# Side-chain requirements of a nanobody interface with RsfS

A surface that mixes exposed aromatic and aliphatic side chains with carboxylates poses a double problem: a binder has to cover the nonpolar groups without leaving the charges cut off from both water and a partner. The site considered here, on the ribosomal silencing factor RsfS from Acidobacteriota, is such a surface. All structures and binding changes described below are computational predictions, not laboratory measurements.

Target sequence: MTVTPEIELAVSAALDRKARQIVVLDLRGISNITDYFLICHGTSSRQVQAIADAIAERLSGSPHREARIEGYRQGEWVLMDFIDFVVHIFTGEKRSFFNLERLWGDAPRKPYEDDFNDRSPTASLSRRTASARRDE

Starting nanobody: QVQLAESGGGLVQPGGSLRLSCSASGGIESIILEGWYRQAPGKQRELVASILLFSRHITNYADSVKGRFTISRDNVEKRVYLEMNNLKPEDTAVYYCNAQDPDGEYWGQGTQVTVSS

Computed backbone of the complex, before any changes:
């Protein structure tokens, strides 16, 4: 699956703020409304807001790349609508609850690995099975 | 508490059309995700269509219904519709309306759709 340079910049900005479990869903064969979802989570509302800020700043130099933002104040589900892609930044709890990844389960996806050793607490399984071992 | 009620099911011949409606009551202003699921006898419940209710409504469809079914929402009446065209015997199932807000997931009681010659 190939993504756009703007999505790669958004992913990079999210990683800079230690966003977790970044995945991009390719909706081009599924939705006529937008081409991609970028989904990730933070560990707190403040981190969710910081991730949104970093993405907004990184993309602000591109013409026509201002997002319409919803949910920023609460920081539990921040949505950034760039029209041709939509960023969803959740807290971990809200990500599991809304489970957008299930709803678009047929979409091709590209996960992005993170380097964060701060995976906690109840899981000590192998890195190879990170989703299985470290499913929160 | 959100309460959902489906209507519009029935018996139709192959190639026919039906329109399902789902009404929502209670604390419905916080609903952000709605959809239709179906369950045929002996099969698992499956997604038919969903609609994400933020600044732009974003829809999703199961492959088996793309081009034949349309989900839509009337924001004034707080109703979700499923327009079903070119119905096939394989579409026979109980159809359920679903809604989610930050605090919960809600289901209707279901409406039967039977496609039979």
């Amino acid at each position: 699956m190939t993504v756009t340079p703007e999505i790669e910049l958004a992913v990079s900005a999210a990683l800079d703020r230690k966003a977790r479990q970044i995945v991009v869903l390719d909706l081009r064969g599924i939705s006529n409304i937008t081409d991609y979802f970028l989904i990730c989570h933070g560990t707190s509302s403040r981190q969710v807001q910081a991730i949104a800020d970093a993405i907004a700043e990184r993309l602000s130099g591109s013409p026509h790349r201002e997002a319409r933002i919803e949910g920023y104040r609460q920081g539990e589900w921040v949505l950034m609508d760039f029209i041709d892609f939509v960023v969803h930044i959740f807290t971990g709890e809200k990500r599991s609850f809304f489970n957008l990844e299930r709803l678009w389960g047929d979409a091709p996806r590209k996960p992005y690995e993170d380097d964060f050793n701060d995976r906690s607490p109840t899981a000590s399984l192998s890195r190879r099975t990170a989703s299985a071992r470290r499913d929160e | 508490q959100v309460q959902l009620a489906e209507s519009g099911g029935g018996l139709v011949q192959p190639g026919g059309s039906l329109r399902l409606s789902c009404s929502a009551s209670g604390g419905i202003e916080s609903i952000i995700l709605e959809g239709w699921y179906r369950q045929a006898p002996g099969k698992q419940r499956e997604l038919v269509a969903s609609i994400l209710l933020f600044s732009r409504h974003i829809t999703n469809y199961a492959d088996s219904v793309k081009g034949r079914f349309t989900i839509s929402r009337d924001n004034v009446e707080k109703r979700v519709y499923l327009e079903m065209n070119n119905l096939k015997p394989e579409d026979t199932a109980v159809y359920y309306c679903n809604a989610q807000d930050p605090d919960g997931e809600y289901w209707g009681q279901g409406t039967q759709v039977t496609v039979s010659s």

Residues are numbered sequentially along each chain, not by an antibody scheme. Each step makes one substitution in the current lead, the best nanobody so far, and is compared with it. A substitution is carried forward only where stated.

## The CDR2 loop

The first step is Arg56Trp. The binder's Arg56 forms a salt bridge with target Asp81, lies against target Ile33 and Ile83, and hydrogen-bonds to their backbones. The variant scores far below the starting design, and its position on the target becomes uncertain. A neutral, rigid indole presumably cannot replace a charged group that donates hydrogen bonds in several directions.

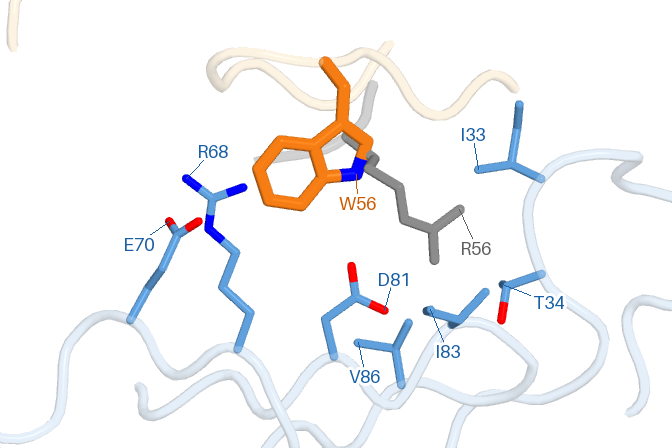
Arg56Trp overlaid on the earlier pose, with the old side chain gray, the new one orange and target residues, including Ile33, Asp81 and Ile83, blue. Dashes in these pictures mark polar contacts in a single prediction; the text goes by what most predictions agree on, which may be fewer bonds.

Leu52Tyr alters a leucine resting against target Phe37, Trp77 and Trp104. It ranks far lower than the current lead. No reliable binding arrangement emerges, perhaps because a phenol ring is too large for the space among these aromatics.

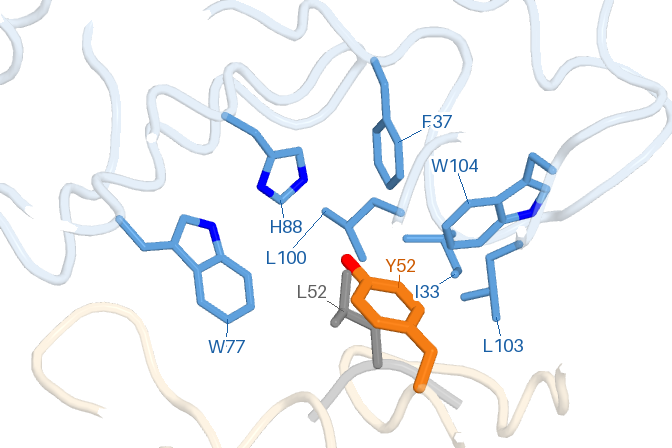
Leu52Tyr among target Phe37, Trp77, His88 and Trp104.

Ser55Arg replaces a serine that touches target Arg68 and makes a backbone hydrogen bond to target Glu70. The result scores far below the current lead and cannot be placed with confidence. Crowding, or repulsion from the target's Arg68, could be responsible.

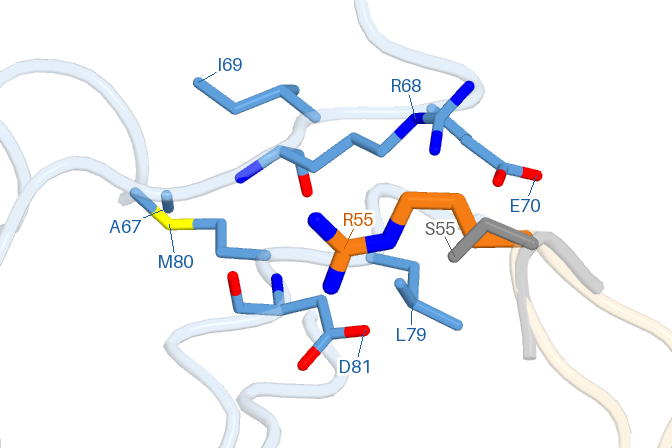
Ser55Arg overlaid on the earlier pose, beside target Arg68, Glu70 and Asp81.

## CDR3 and CDR2 around target Trp77 and Asp81

In CDR3, Pro102Trp changes a residue whose contact is a backbone hydrogen bond to target Lys94. The variant ranks higher and becomes the current lead. Trp102 keeps that bond and adds packing against target Glu76, Trp77 and Phe98, probably covering surface that proline cannot reach. Elsewhere, binder Gln100 gains a hydrogen bond to the backbone of target Phe97 and binder Asp103 a salt bridge with target Lys94, while binder Leu52 loses contact with target Trp104.

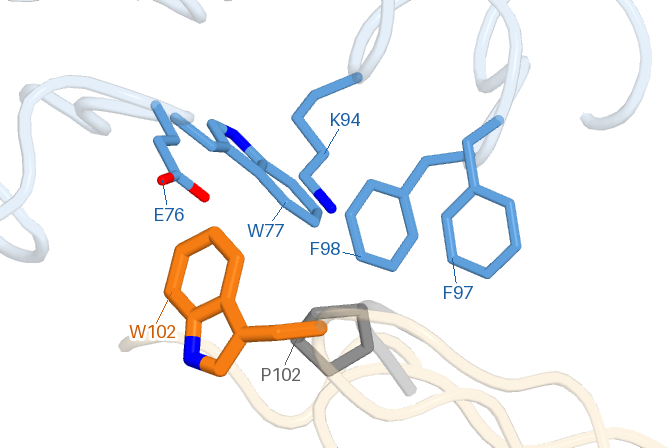
Pro102Trp with target Glu76, Trp77, Lys94 and Phe98.

Leu52Phe acts on a leucine that now leans on target Trp77. It scores below the current lead. The ring reaches target Leu79, His88 and Leu100 as well as Trp77, but binder Gln100 loses its hydrogen bond. Taken with the tyrosine result, this suggests that a ring here disturbs the seating of the nanobody, even when it adds local contacts.

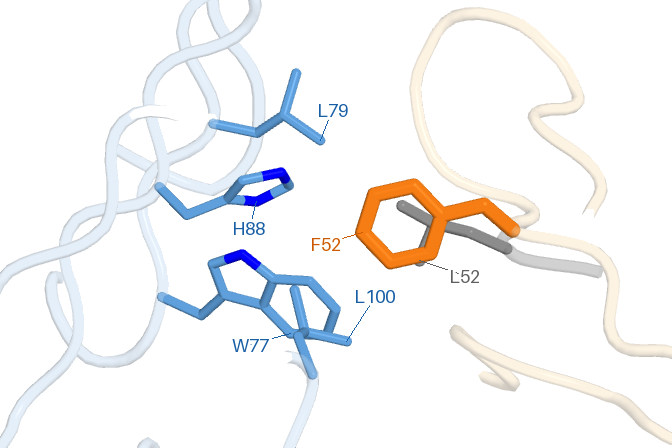
Leu52Phe with target Trp77, Leu79, His88 and Leu100.

Arg56Ser shortens the side chain that bonds to target Asp81 and to the backbones of target Ile33 and Ile83. The variant ranks lower. Serine only grazes Ile33 and Asp81, and appears to lack both the reach and the charge for these interactions.

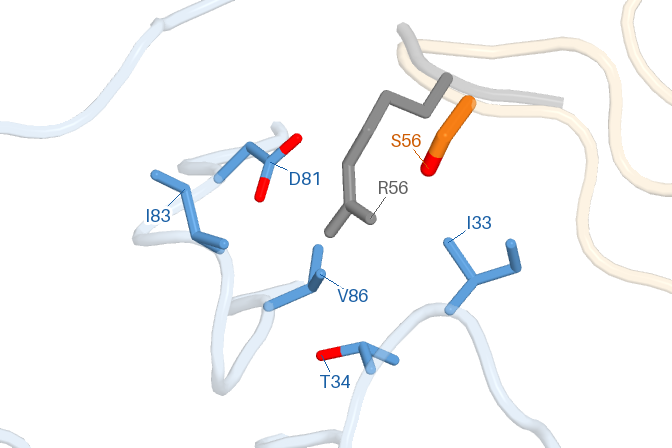
Arg56Ser beside target Ile33, Asp81 and Ile83.

Phe54Ile removes a ring lying against target Glu70, Trp77 and Leu79. It scores about level with the current lead. Isoleucine meets the same residues, which implies that aromaticity is not essential here.

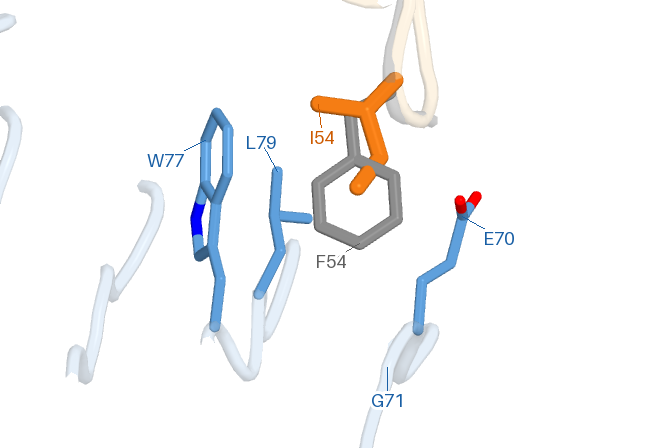
Phe54Ile with target Glu70, Gly71, Trp77 and Leu79.

Phe54Trp enlarges the same ring over the same patch, and the ranking is again essentially unchanged. Tryptophan keeps those contacts and extends to target Gly71, while binder Arg56 regains packing against target Ile33. The position seems to have room for bulk without profiting from it.

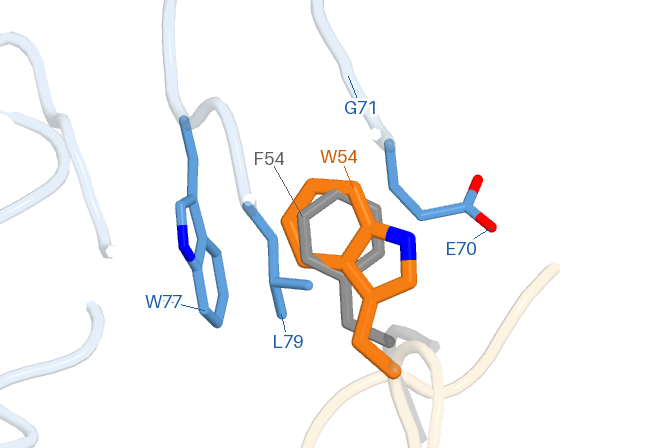
Phe54Trp with target Glu70, Gly71, Trp77 and Leu79.

## CDR1 and its neighbouring loops

Ile32Leu substitutes an isomer for the CDR1 residue that contacts target Trp77 and Phe98. This variant scores far above the current lead and replaces it. Leu32 has the same partners; meanwhile binder Ile58 leaves target Trp104, and binder Asp103 approaches the like charge of target Glu76. These contacts do not explain so large a gain, although moving the branch point away from the backbone may allow a better fit against the rings.

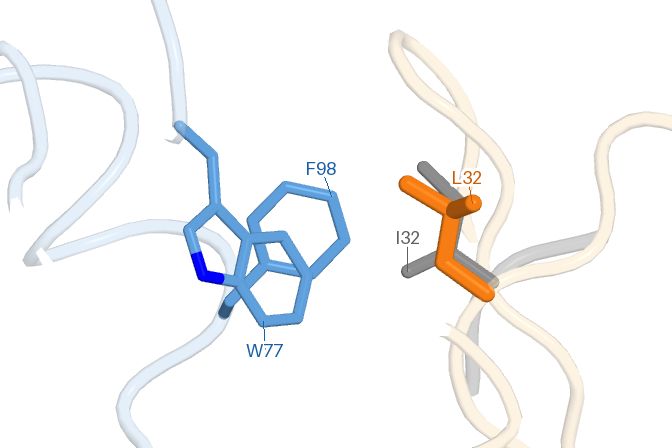
Ile32Leu against target Trp77 and Phe98.

The adjacent substitution, Leu33His, changes a binder leucine in contact with target Leu103. It ranks far lower. Histidine still meets Leu103, and binder Ile58 returns to target Trp104. The likely cost is that of placing a polar imidazole in nonpolar surroundings without a compensating hydrogen bond.

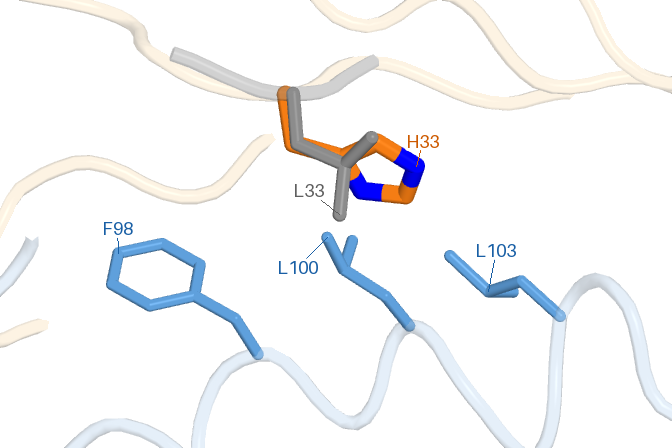
Leu33His with target Phe98, Leu100 and Leu103.

Arg56Gly deletes the side chain that engages target Asp81 and the backbones of target Ile33 and Ile83. The design scores far below the current lead. Glycine makes no lasting contact, and binder Ser55 loses a hydrogen bond that it has by now formed with Asp81, while binder Ile58 again meets target Trp104. Depriving the carboxylate of both partners probably contributes to the drop.

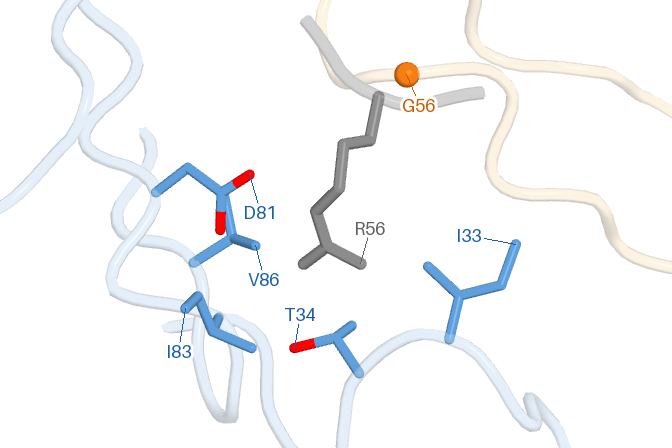
Arg56Gly beside target Ile33, Asp81 and Ile83.

Asp101Glu lengthens a CDR3 residue that only brushes target Phe97 and Phe98. It ranks alongside the current lead. Glutamate remains equally peripheral, which may explain the indifference, and the accompanying loss of the bond between binder Ser55 and target Asp81 has no evident cost.

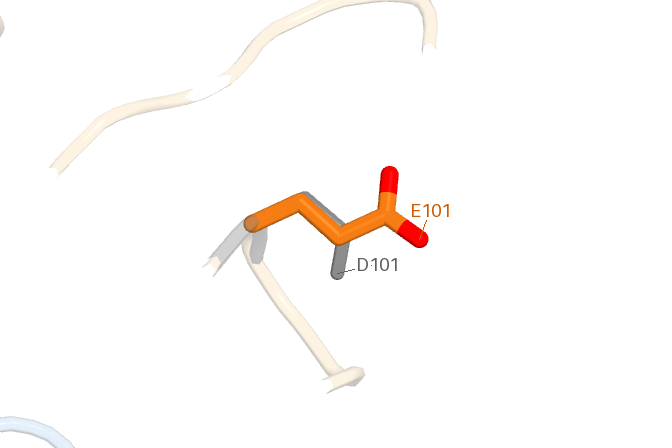
Asp101Glu, with no target residue near enough to be drawn.

Leu33Thr puts a smaller residue in place of the leucine touching target Leu103. The variant scores below the current lead. Threonine loses that contact and just skims target Phe98, although binder Ile58 regains target Trp104. Both results at this position suggest a need for nonpolar character with leucine's reach.

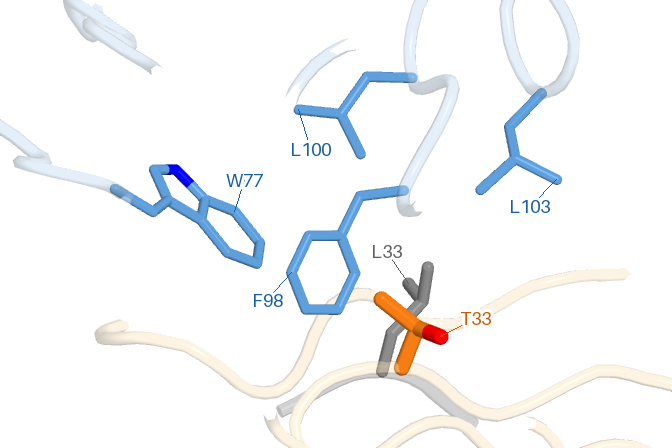
Leu33Thr with target Trp77, Phe98, Leu100 and Leu103.

## The CDR2 tip and its flanks

Phe54Leu replaces the ring that now covers target Glu70, Gly71, Trp77 and Leu79. It ranks far lower than the current lead. Leucine retains only Trp77 and Leu79, and nearby contacts shift: binder Ser55 trades target Leu79 and Asp81 for Arg68 and Glu70, and binder Leu52 gains target Leu100. Isoleucine and tryptophan both keep the Glu70 contact, so shape may matter more than hydrophobicity alone, though those comparisons involve an earlier lead.

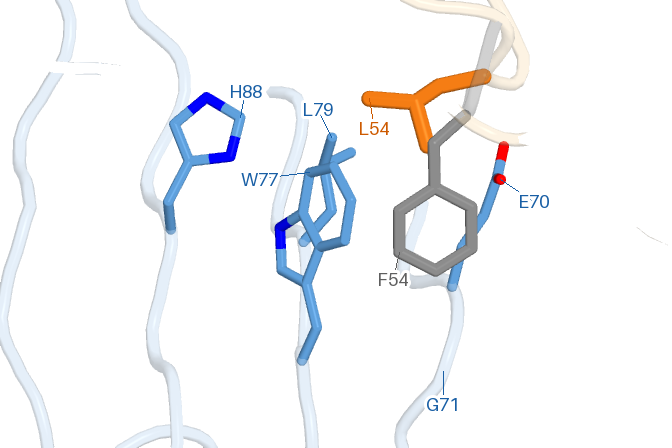
Phe54Leu with target Glu70, Gly71, Trp77 and Leu79.

Ser55Gly removes a side chain that lies against target Leu79 and hydrogen-bonds to target Asp81. The variant ranks higher and is carried forward. Glycine makes only glancing contact with target Glu70 and Leu79, so new contacts do not account for the gain. Its small size or backbone freedom may relieve strain in the loop, a reading consistent with the arginine result.

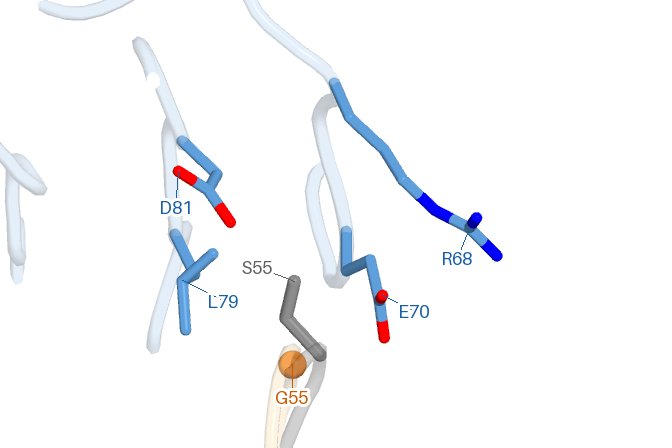
Ser55Gly with target Arg68, Glu70, Leu79 and Asp81.

Ser50Asn enlarges a residue that scarcely reaches target Leu103. It scores about the same as the current lead. Asparagine settles against Leu103, and binder Leu33 gains target Phe98 and Leu100. The cost of partly burying an amide may offset the added packing.

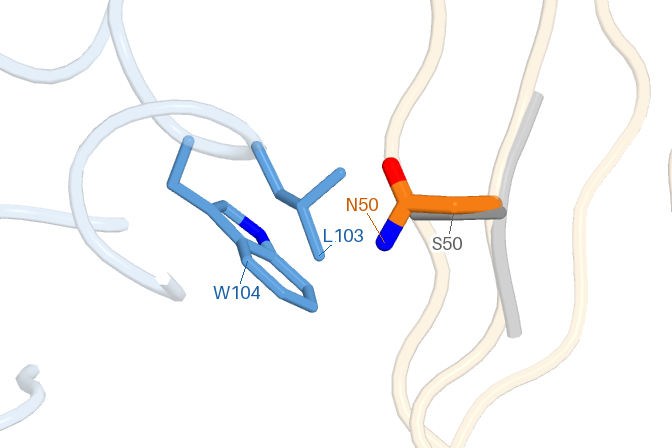
Ser50Asn beside target Leu103 and Trp104.

Arg56Gly recurs, now next to binder Gly55, with the arginine still bonded to target Asp81 and the backbones of target Ile33 and Ile83. It ranks lower. Position 56 again has no stable contact, while Gly55 gains a backbone hydrogen bond to target Arg68, which may be why the penalty is smaller than before.

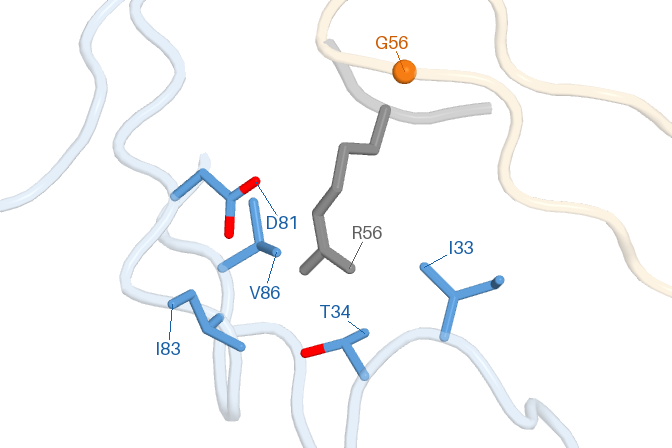
Arg56Gly with target Ile33, Thr34, Asp81, Ile83 and Val86.

Ile58Pro changes a residue that rests on target Ile33 and Phe37. The variant scores far below the current lead, and the prediction settles on no dependable complex. Proline restricts the backbone and lacks an amide hydrogen, so it may distort the strand as well as remove isoleucine's packing.

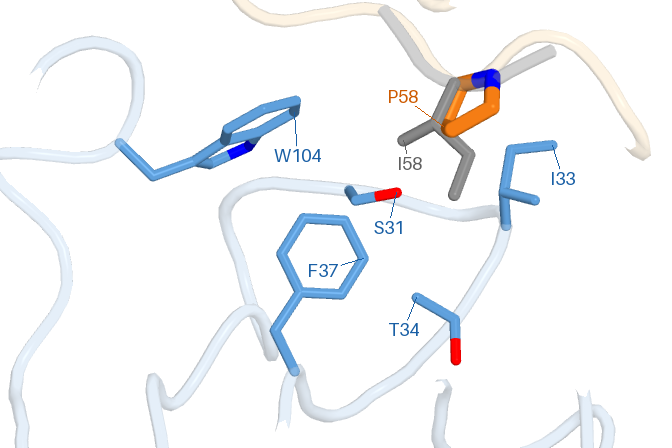
Ile58Pro overlaid on the earlier pose, near target Ile33, Phe37 and Trp104.

## The interface as a whole

The best design combines Pro102Trp, Ile32Leu and Ser55Gly. It ranks far higher than the starting nanobody, and its interface is predicted with confidence.

Final nanobody: QVQLAESGGGLVQPGGSLRLSCSASGGIESILLEGWYRQAPGKQRELVASILLFGRHITNYADSVKGRFTISRDNVEKRVYLEMNNLKPEDTAVYYCNAQDWDGEYWGQGTQVTVSS

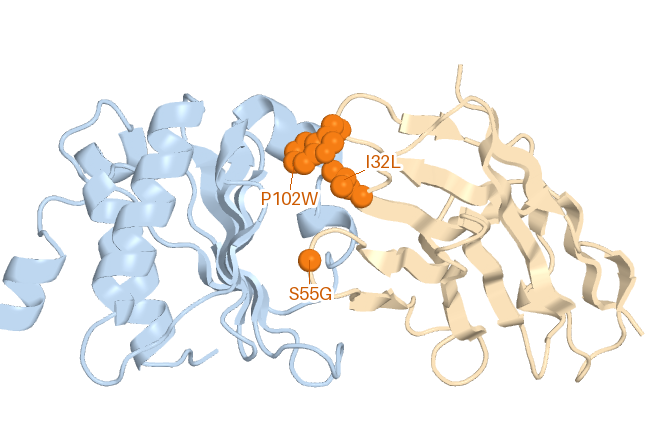
The final complex, with the target pale blue, the binder pale orange and side chains that differ from the start as orange spheres.

The predictions favor nonpolar side chains gathered around target Trp77, supplied by binder Leu32, Leu52, Phe54 and Trp102. Each has its own shape preference: leucine over isoleucine at 32, leucine over phenylalanine or tyrosine at 52, and tryptophan over proline at 102. Position 54 accepts isoleucine or tryptophan in the background tested, whereas leucine is disfavored. Beside this core, the predictions favor keeping binder Leu33 against target Leu103, and binder Ile58 against target Ile33 and Phe37.

The clearest polar preference is for binder Arg56, which pairs with target Asp81 and bonds to the target backbone; every replacement tried weakens predicted binding. It is best preceded by glycine, of the residues tried at 55. Binder Asn60, Gln100 and Asp103 add modelled polar links to target Leu103, Phe97 and Lys94, respectively, although no step tests them individually.

On the binder, the predictions argue against polar residues at 33, rings at 52, arginine at 55 and proline at 58. Added contact alone is a poor guide, since Leu52Phe, Phe54Trp and Ser50Asn all touch more of the target without ranking higher. What this site appears to favor is closely fitted nonpolar packing beside an arginine that satisfies its carboxylate and backbone groups.